# A helical minibinder against a Sporosarcina DUF2524 protein

The binder covered a long strip of helical surface on the DUF2524 domain-containing protein from Sporosarcina. Leucines, isoleucines, methionines and alanines ran along this strip, bordered by charged and polar side chains, and the 69-residue minibinder laid two helices against it.

Target sequence: MNTNAEGEIELLKEQLEKVKQQDRILEEIENRLHKMKDIATYATDHRLSAQERNQLNKQMQEHQAAIKSVENYLTK

Starting binder: QAIYSILIKLYIEEADELGKALQELLEAEERGDEEEVERARARLIEAIAKASIVLDEVEKARKKIRKLL

Predicted starting complex, target first:
């Protein structure tokens, strides 16, 4: 009687926590994509020195790497 | 859930496009190839616009999902 209801409630709690975790992950990717957009916009609006090009490229690669790490985590 | 996987994939695809377009622009600038710079700038502007649209759409989808929670 109560054993099936208790198991169903526990499963729902676990599913809710999964959804909350996925939402936090999506938000992190969203924040990094916003930063990548800012880098790209700056590059379209300005002529860059060699030093600025190297720094922006490095920053862009770091955001891309972080996003790829999240993708690998989710597909395991 | 399946919906979050779809939204994350959309973001990852746009991130890849932004990164590729930026790298092409920076490489063209390093070479001093002005014709390629202008083509790469146009492609990067298009990638920025598409990323903005995807961000807006995914943020709307997140709001709808959060109403169900």
């Amino acid at each position: 009687m109560n054993t099936n209801a208790e198991g169903e409630i526990e499963l729902l709690k676990e599913q809710l926590e999964k959804v909350k975790q996925q939402d936090r992950i999506l938000e992190e990717i969203e924040n990094r994509l916003h930063k990548m957009k800012d880098i790209a916009t700056y590059a379209t609006d300005h002529r860059l020195s060699a030093q600025e090009r190297n720094q922006l490229n490095k920053q862009m690669q770091e955001h891309q790497a972080a996003i790829k790490s999240v993708e690998n985590y989710l597909t395991k | 859930q399946a919906i979050y996987s779809i939204l994350i994939k959309l973001y990852i695809e746009e991130a890849d496009e932004l990164g590729k377009a930026l790298q092409e622009l920076l490489e063209a600038e390093e070479r001093g190839d002005e014709e390629e710079v202008e083509r790469a700038r146009a492609r990067l502007i298009e990638a920025i616009a598409k990323a903005s649209i995807v961000l807006d759409e995914v943020e709307k989808a997140r709001k709808k999902i959060r109403k169900l929670l």

Every structure and effect described here came from a computational prediction of the interface, and none was measured. Each mutant was made from, and compared with, the best binder so far, called the working design. Substitutions always refer to the binder.

## The end of helix 1 and the middle of helix 2

The first mutant, L22F's position and its neighbor a turn away changed together as L22->F/L25->F, replaced helix 1 leucines that touched target M60 and A43, respectively. After these substitutions, the binder was predicted to bind tighter, and it became the working design. Binder F22 reached target I39, A40, A43, L56, N57 and M60, while F25 still met only A43. The pair probably helped by filling more of this largely nonpolar surface.

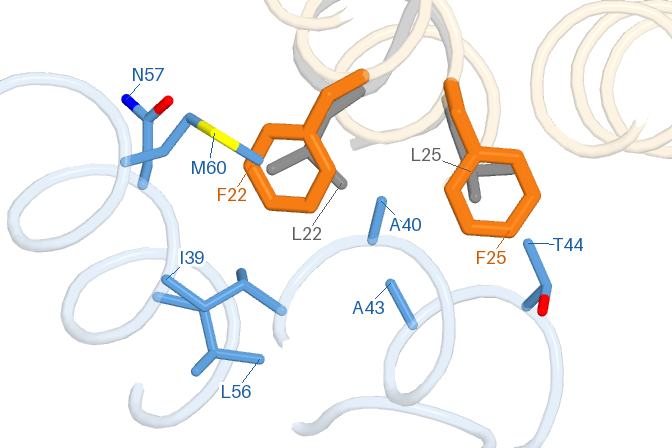
L22->F/L25->F near target I39, A40, A43, L56, N57 and M60, with old side chains gray, new ones orange and target residues blue. Each close-up shows one of several predicted models, with close polar atoms joined by dashes; the text follows the consensus of the predictions, so the two can differ.

S52->E replaced a helix 2 serine that hydrogen-bonded to target K37. With it included, the binder was expected to track the working design closely, and serine stayed. The glutamate formed a salt bridge with K37, perhaps just trading one polar contact for another of similar worth.

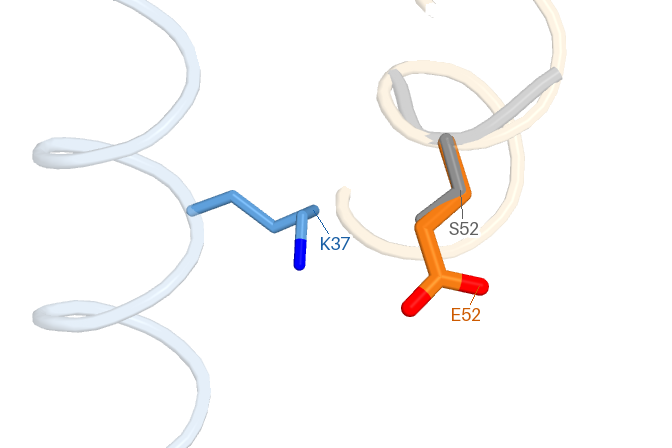
S52->E beside target K37.

## Along both helices

In I8->L/A15->P/E30->Q/R62->Y, the isoleucine had touched target L26, I29 and L74, the alanine M36 and I67, and the glutamate only the edge of R53. The arginine had paired with target D23 and E30. The prediction classed this mutant as strongly affinity-reducing. Binder L8 and Q30 made no lasting contact, and Y62 lay on target L26 and E27 without the salt bridges. Proline kept the alanine's contacts but may have strained helix 1, though no single cause could be separated.

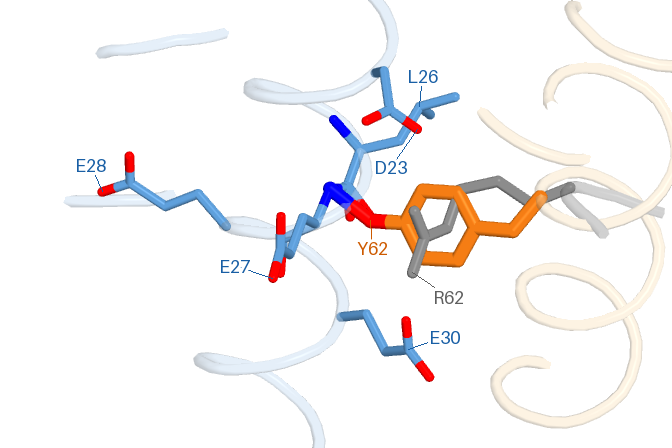
R62->Y among target D23, L26, E27 and E30.

Q1->Y/Q23->D/L26->A/V58->L changed a glutamine on target V19, another grazing N57 and Q61, a leucine on R53 and N57, and a valine on target L26. Placed in the working design, the set shifted predicted binding very unfavorably. Binder Y1 and D23 hardly reached the target, A26 lost N57, and L58 added target I29 and E30. Lost packing at position 26 or crowding at 58 could have contributed.

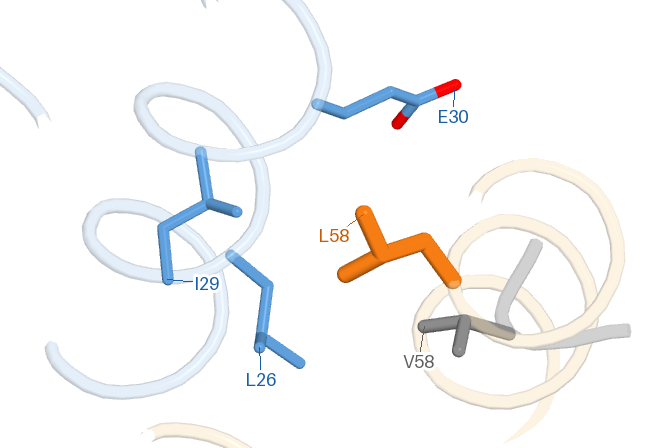
V58->L against target L26, I29 and E30.

F25->L restored the original residue over target A43. As a result, computed affinity held, and the working design kept phenylalanine. Leucine touched A43 as well, so the earlier gain most likely came from binder F22.

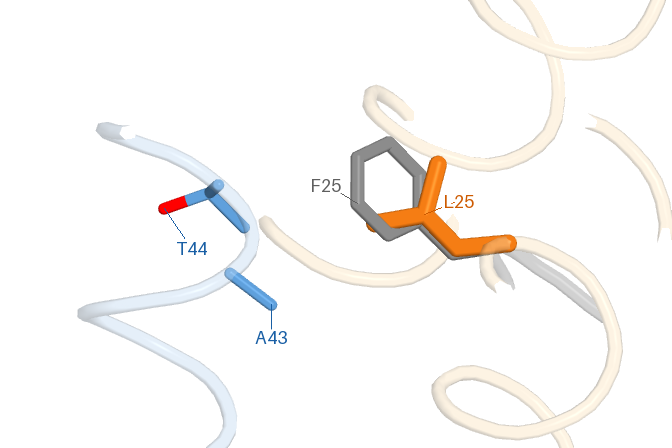
F25->L beside target A43 and T44.

## Around target D23 and L26

L7->F enlarged a helix 1 residue resting on target L26. Per the model, binding moved neither up nor down, and leucine was retained. The ring found the same partner and no other, so its extra bulk apparently went unused.

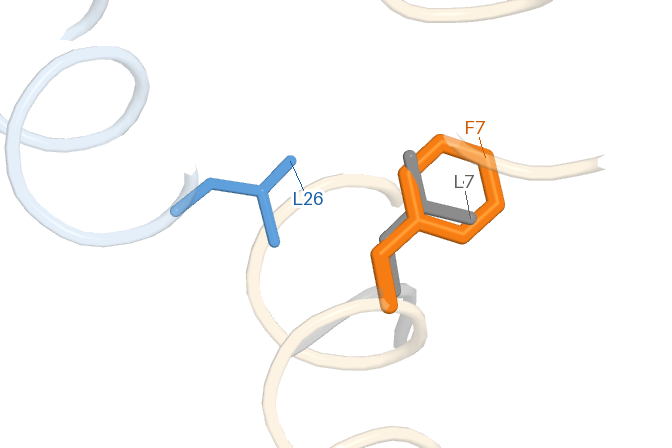
L7->F next to target L26.

R66->P replaced an arginine, late in helix 2, that formed a salt bridge with target D23. After this substitution, the binder was predicted to bind as before, and it was not adopted. Proline made no stable contact, and binder R62 exchanged target E30 for E27 as a charge partner. The lost bridge seemed dispensable, and a proline so near the terminus may disturb little.

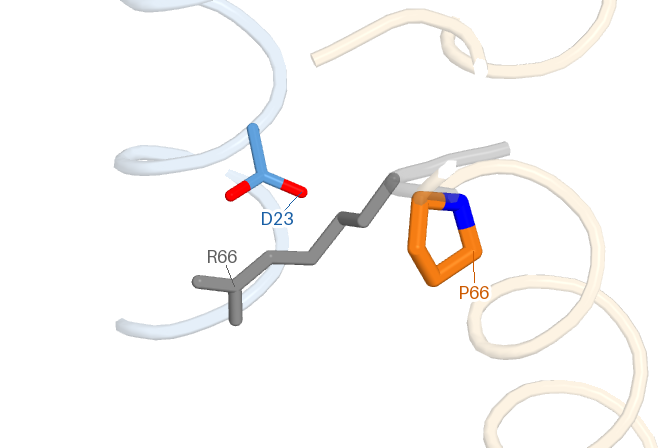
R66->P near target D23.

Y4->W/F22->M/E59->Q/L69->M altered a tyrosine on target V19, Q22, D23 and L26, the phenylalanine between I39 and M60, a glutamate by E30 and H34, and a leucine on V19. With all four included, the binder was expected to stay level with the working design, which stood. Binder W4 lost the hydrogen bond to target D23, M22 kept only A40, A43 and M60, and M69 stayed on V19. Binder Q59 replaced a like-charge approach to target E30 with a hydrogen bond, so gains and losses may have cancelled.

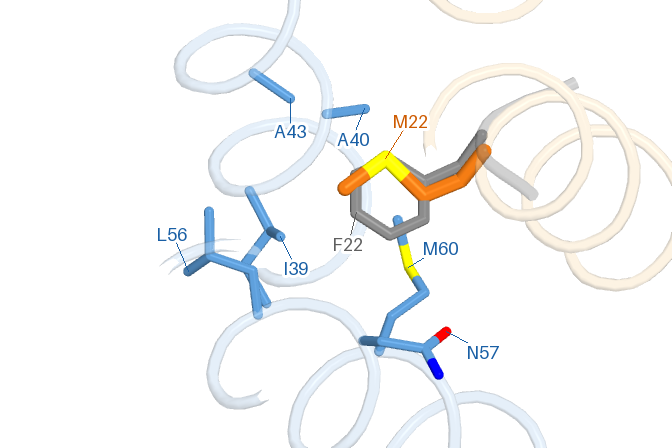
F22->M among target I39, A40, A43, L56, N57 and M60.

Y4->L changed that same tyrosine alone, including its hydrogen bond to target D23. The prediction classed it as affinity-enhancing, and it was carried forward. Leucine touched only target Q22, but binder I8, K9 and I12 gained target I25, L74 and V70, respectively. The local contacts did not explain the gain; possibly the smaller side chain let helix 1 settle differently.

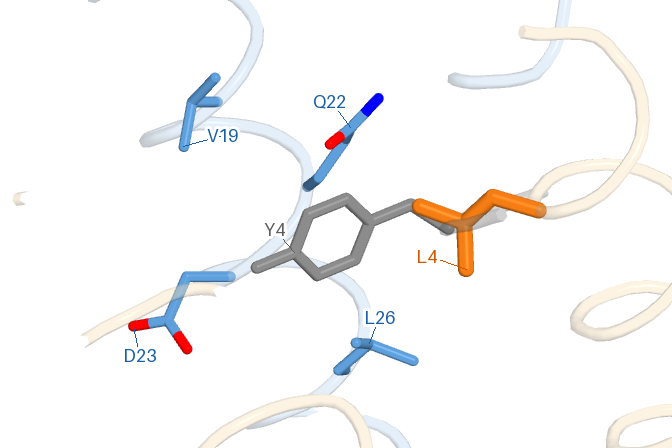
Y4->L beside target V19, Q22, D23 and L26.

## The middle of the interface and its charged borders

In I12->L/D16->E/L18->R/L44->D, the isoleucine had touched target I67, V70 and E71, and the aspartate Q64 and K68. The first leucine had lain on target M36, the second on A40 and T44. In the working design, these substitutions shifted modelled binding sharply for the worse. Binder L12 kept only target E71, E16 lost the bridge to K68, R18 lay against M36, A40 and M60, and D44 kept only T44. Putting two charges on mostly nonpolar surface was a plausible cost.

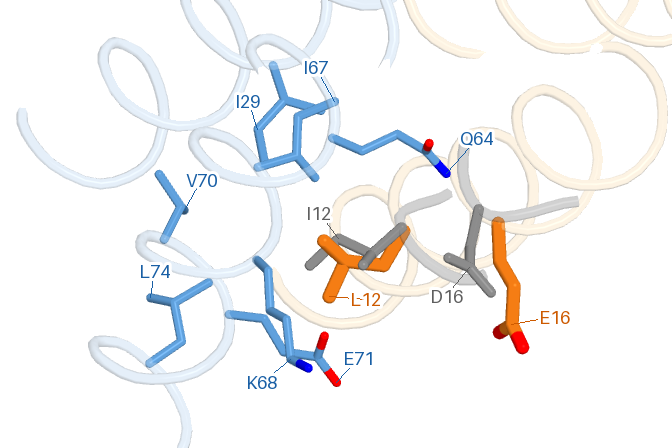
I12->L/D16->E near target Q64, I67, K68, V70 and E71.

A15->N replaced the alanine nestled against target M36 and I67. As a result, predicted affinity fell steeply. Asparagine kept both contacts and hydrogen-bonded to the backbone of target Q64, while binder D16 lost its own bond to Q64. One hydrogen bond probably could not repay stripping water from an amide in such greasy surroundings.

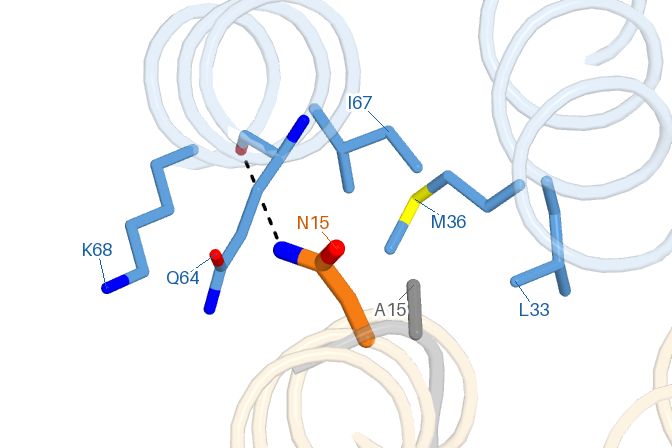
A15->N among target L33, M36, Q64 and I67.

A2->Q/I12->V/K20->R/A61->G combined the isoleucine on target I67, V70 and E71 with three positions that made little or no contact. Per the model, binding moved downward. Binder V12 retained only target E71, and the other three had no stable partner. Reduced packing was one possible reason, and glycine loosening helix 2 another.

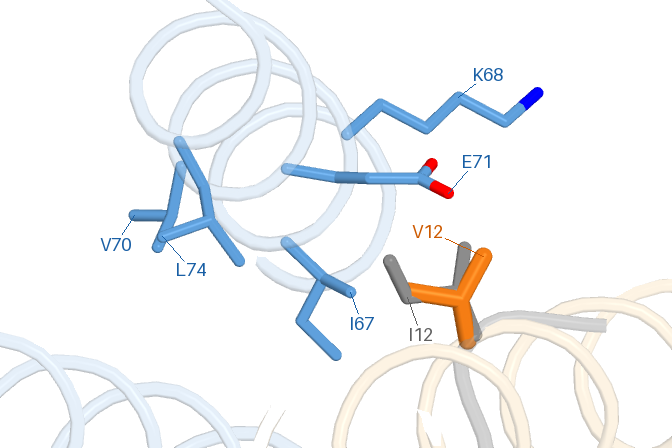
I12->V near target I67, V70 and E71.

A2->V/R62->K changed an alanine with no regular partner and the arginine bridging target D23 and E30. After these substitutions, the binder was predicted to bind more loosely. Valine remained out of contact, while lysine kept target L26 and E30 but lost D23 and E27. Arginine's broader charged group may span the two acids better, although it was not tested alone.

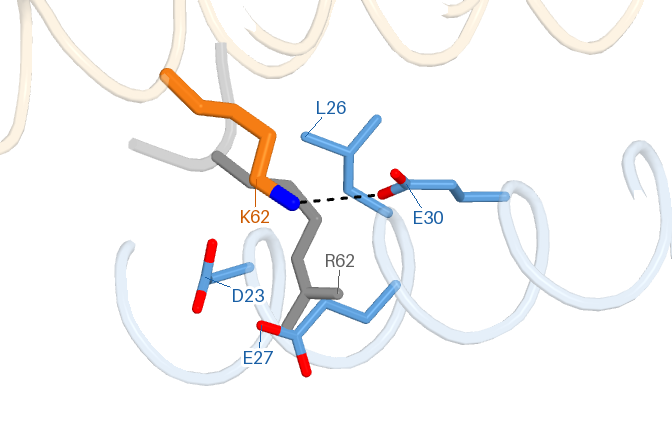
R62->K among target D23, L26, E27 and E30.

D16->K reversed the charge of a residue that hydrogen-bonded to target Q64 and paired with K68. With lysine there, the binder was expected to match the working design, so aspartate remained. Lysine paired with target E71 instead, suggesting that this border can accommodate either charge.

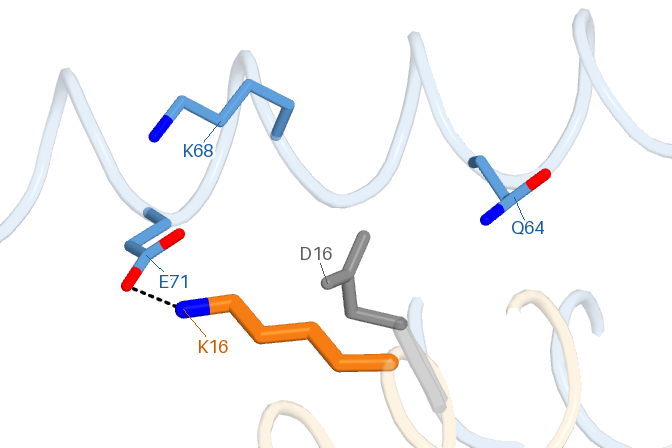
D16->K near target Q64, K68 and E71.

## The two ends of the interface

Q1->S/D16->K/V58->G/I65->V joined that reversal to changes at a glutamine by then out of contact, a valine on target L26 and E30, and another on Q22 and D23. Placed in the working design, the set shifted predicted binding favorably, and all four were kept. Binder S1 made a backbone hydrogen bond to target Q22, K16 paired with E71, and G58 and V65 only brushed the target. Binder S5 also bonded to Q22, and L4 and L7 gained target L26. Smaller helix 2 residues may have let helix 1 seat better, but no one substitution could take the credit.

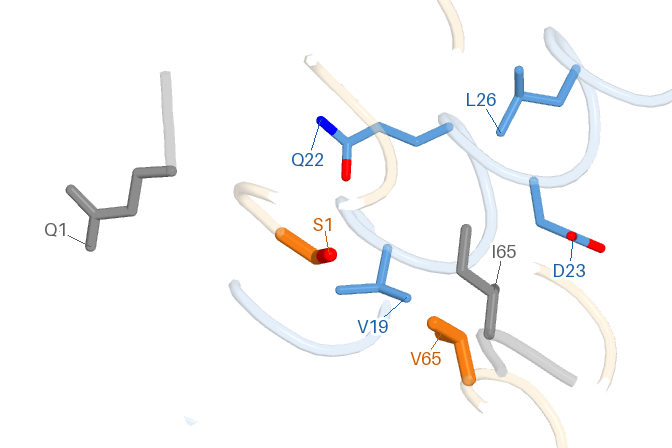
Q1->S/I65->V near target V19, Q22, D23 and L26.

I8->L/E29->L replaced an isoleucine on target Q22, I25 and L26 and a glutamate on target R53. Computed affinity held as a result, and the pair was not adopted. Binder L8 touched target L26 and L74, and L29 stayed on R53, which gained a salt bridge from binder E30. These looked like roughly even exchanges.

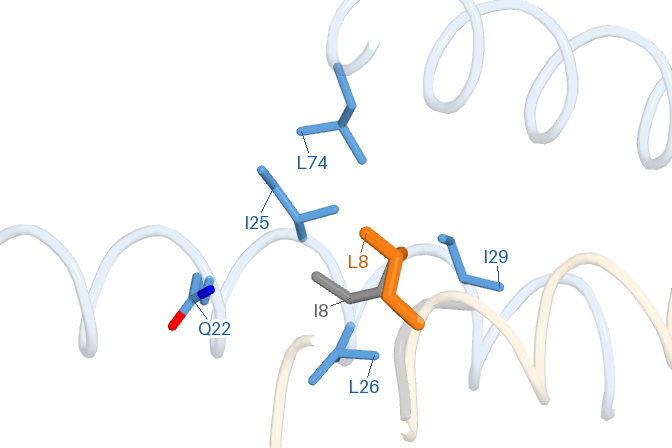
I8->L among target Q22, I25, L26 and L74.

F25->M/R41->E changed the ring on target A43 and an arginine hydrogen-bonded to the backbone of target T44. Per the model, binding moved in neither direction, leaving the working design unchanged. Both new side chains merely skimmed those partners, suggesting that the original contacts contributed little.

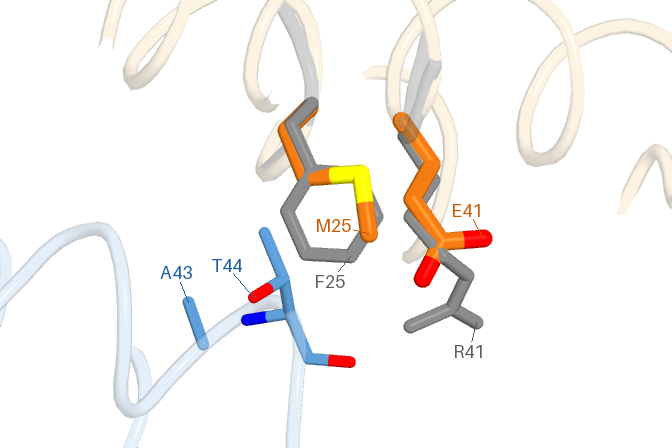
F25->M/R41->E beside target A43 and T44.

F25->L/E29->K revisited the residues on target A43 and R53. After these substitutions, the binder was predicted to bind much as before, and neither was kept. Leucine touched target A43 and T44, while lysine met L48 and R53 and hydrogen-bonded to the backbone of H46. Contacts at this rim were perhaps too exposed to add much.

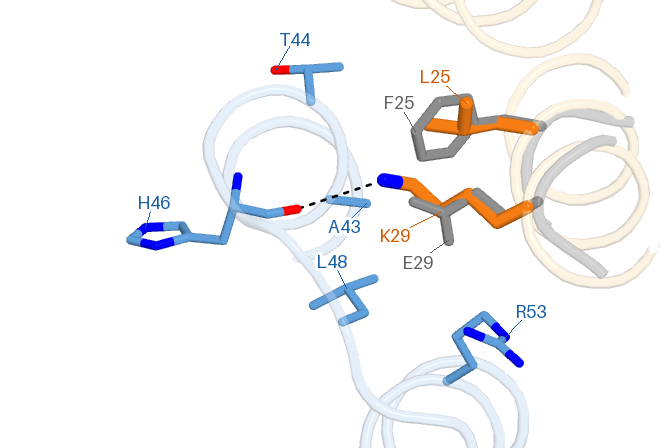
F25->L/E29->K near target A43, T44, H46, L48 and R53.

## The face of helix 1

S5->N/Y11->A/A15->I/E17->I altered the serine bonded to target Q22, a tyrosine on L26, I29, E30 and L33, the alanine on L33, M36 and I67, and a glutamate with no partner. With these included, the binder was expected to follow the working design closely, and they were not carried forward. Binder N5 and A11 made only glancing contact, I17 had no stable partner, and I15 kept the alanine's neighbors. Isoleucine may have offset the missing ring, and its tolerance suggested that asparagine's problem at position 15 was polarity more than size.

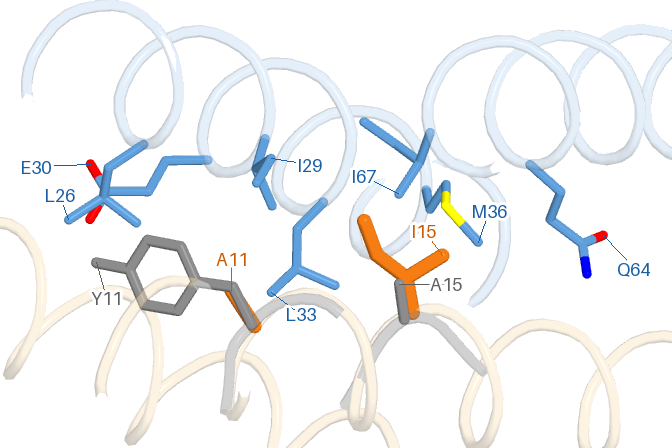
Y11->A/A15->I against target L26, I29, E30, L33, M36 and I67.

## The whole interface

The best design was the one produced by Q1->S/D16->K/V58->G/I65->V, which also carried Y4->L/L22->F/L25->F. It was predicted to bind far better than the starting binder, and its interface was modelled with confidence.

Final binder: SAILSILIKLYIEEAKELGKAFQEFLEAEERGDEEEVERARARLIEAIAKASIVLDEGEKARKKVRKLL

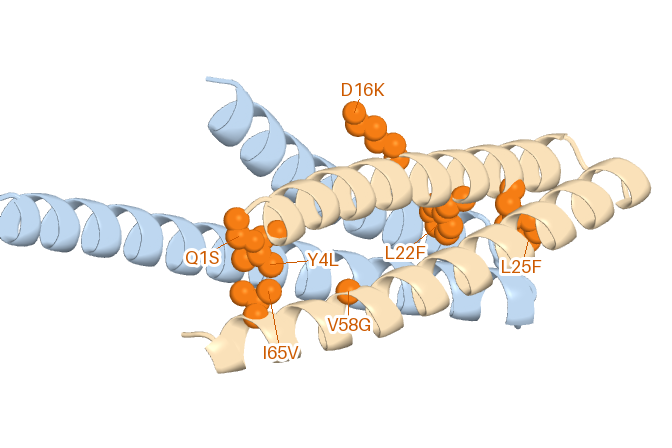
The final complex, with the target pale blue, the binder pale orange and side chains that differ from the start as orange spheres.

The predictions favored a nonpolar stripe along binder helix 1, with phenylalanine at position 22 filling the surface around target I39, L56 and M60, and leucine rather than tyrosine at position 4. Binder position 15 suited alanine, or isoleucine in one combination. Mutants with several substitutions also pointed, less firmly, to keeping binder I12, L18 and L44 for packing, and R62 between target D23 and E30. Smaller residues at binder positions 1, 58 and 65 were favored as a group with K16, whereas positions 7, 16, 25, 29, 41, 52 and 66 each tolerated some change.

The predictions argued most directly against a polar amide at binder position 15. They also cautioned against proline in the middle of helix 1 and against charges facing target M36 and A40. Extra polar contacts at the rim brought no predicted gain on their own.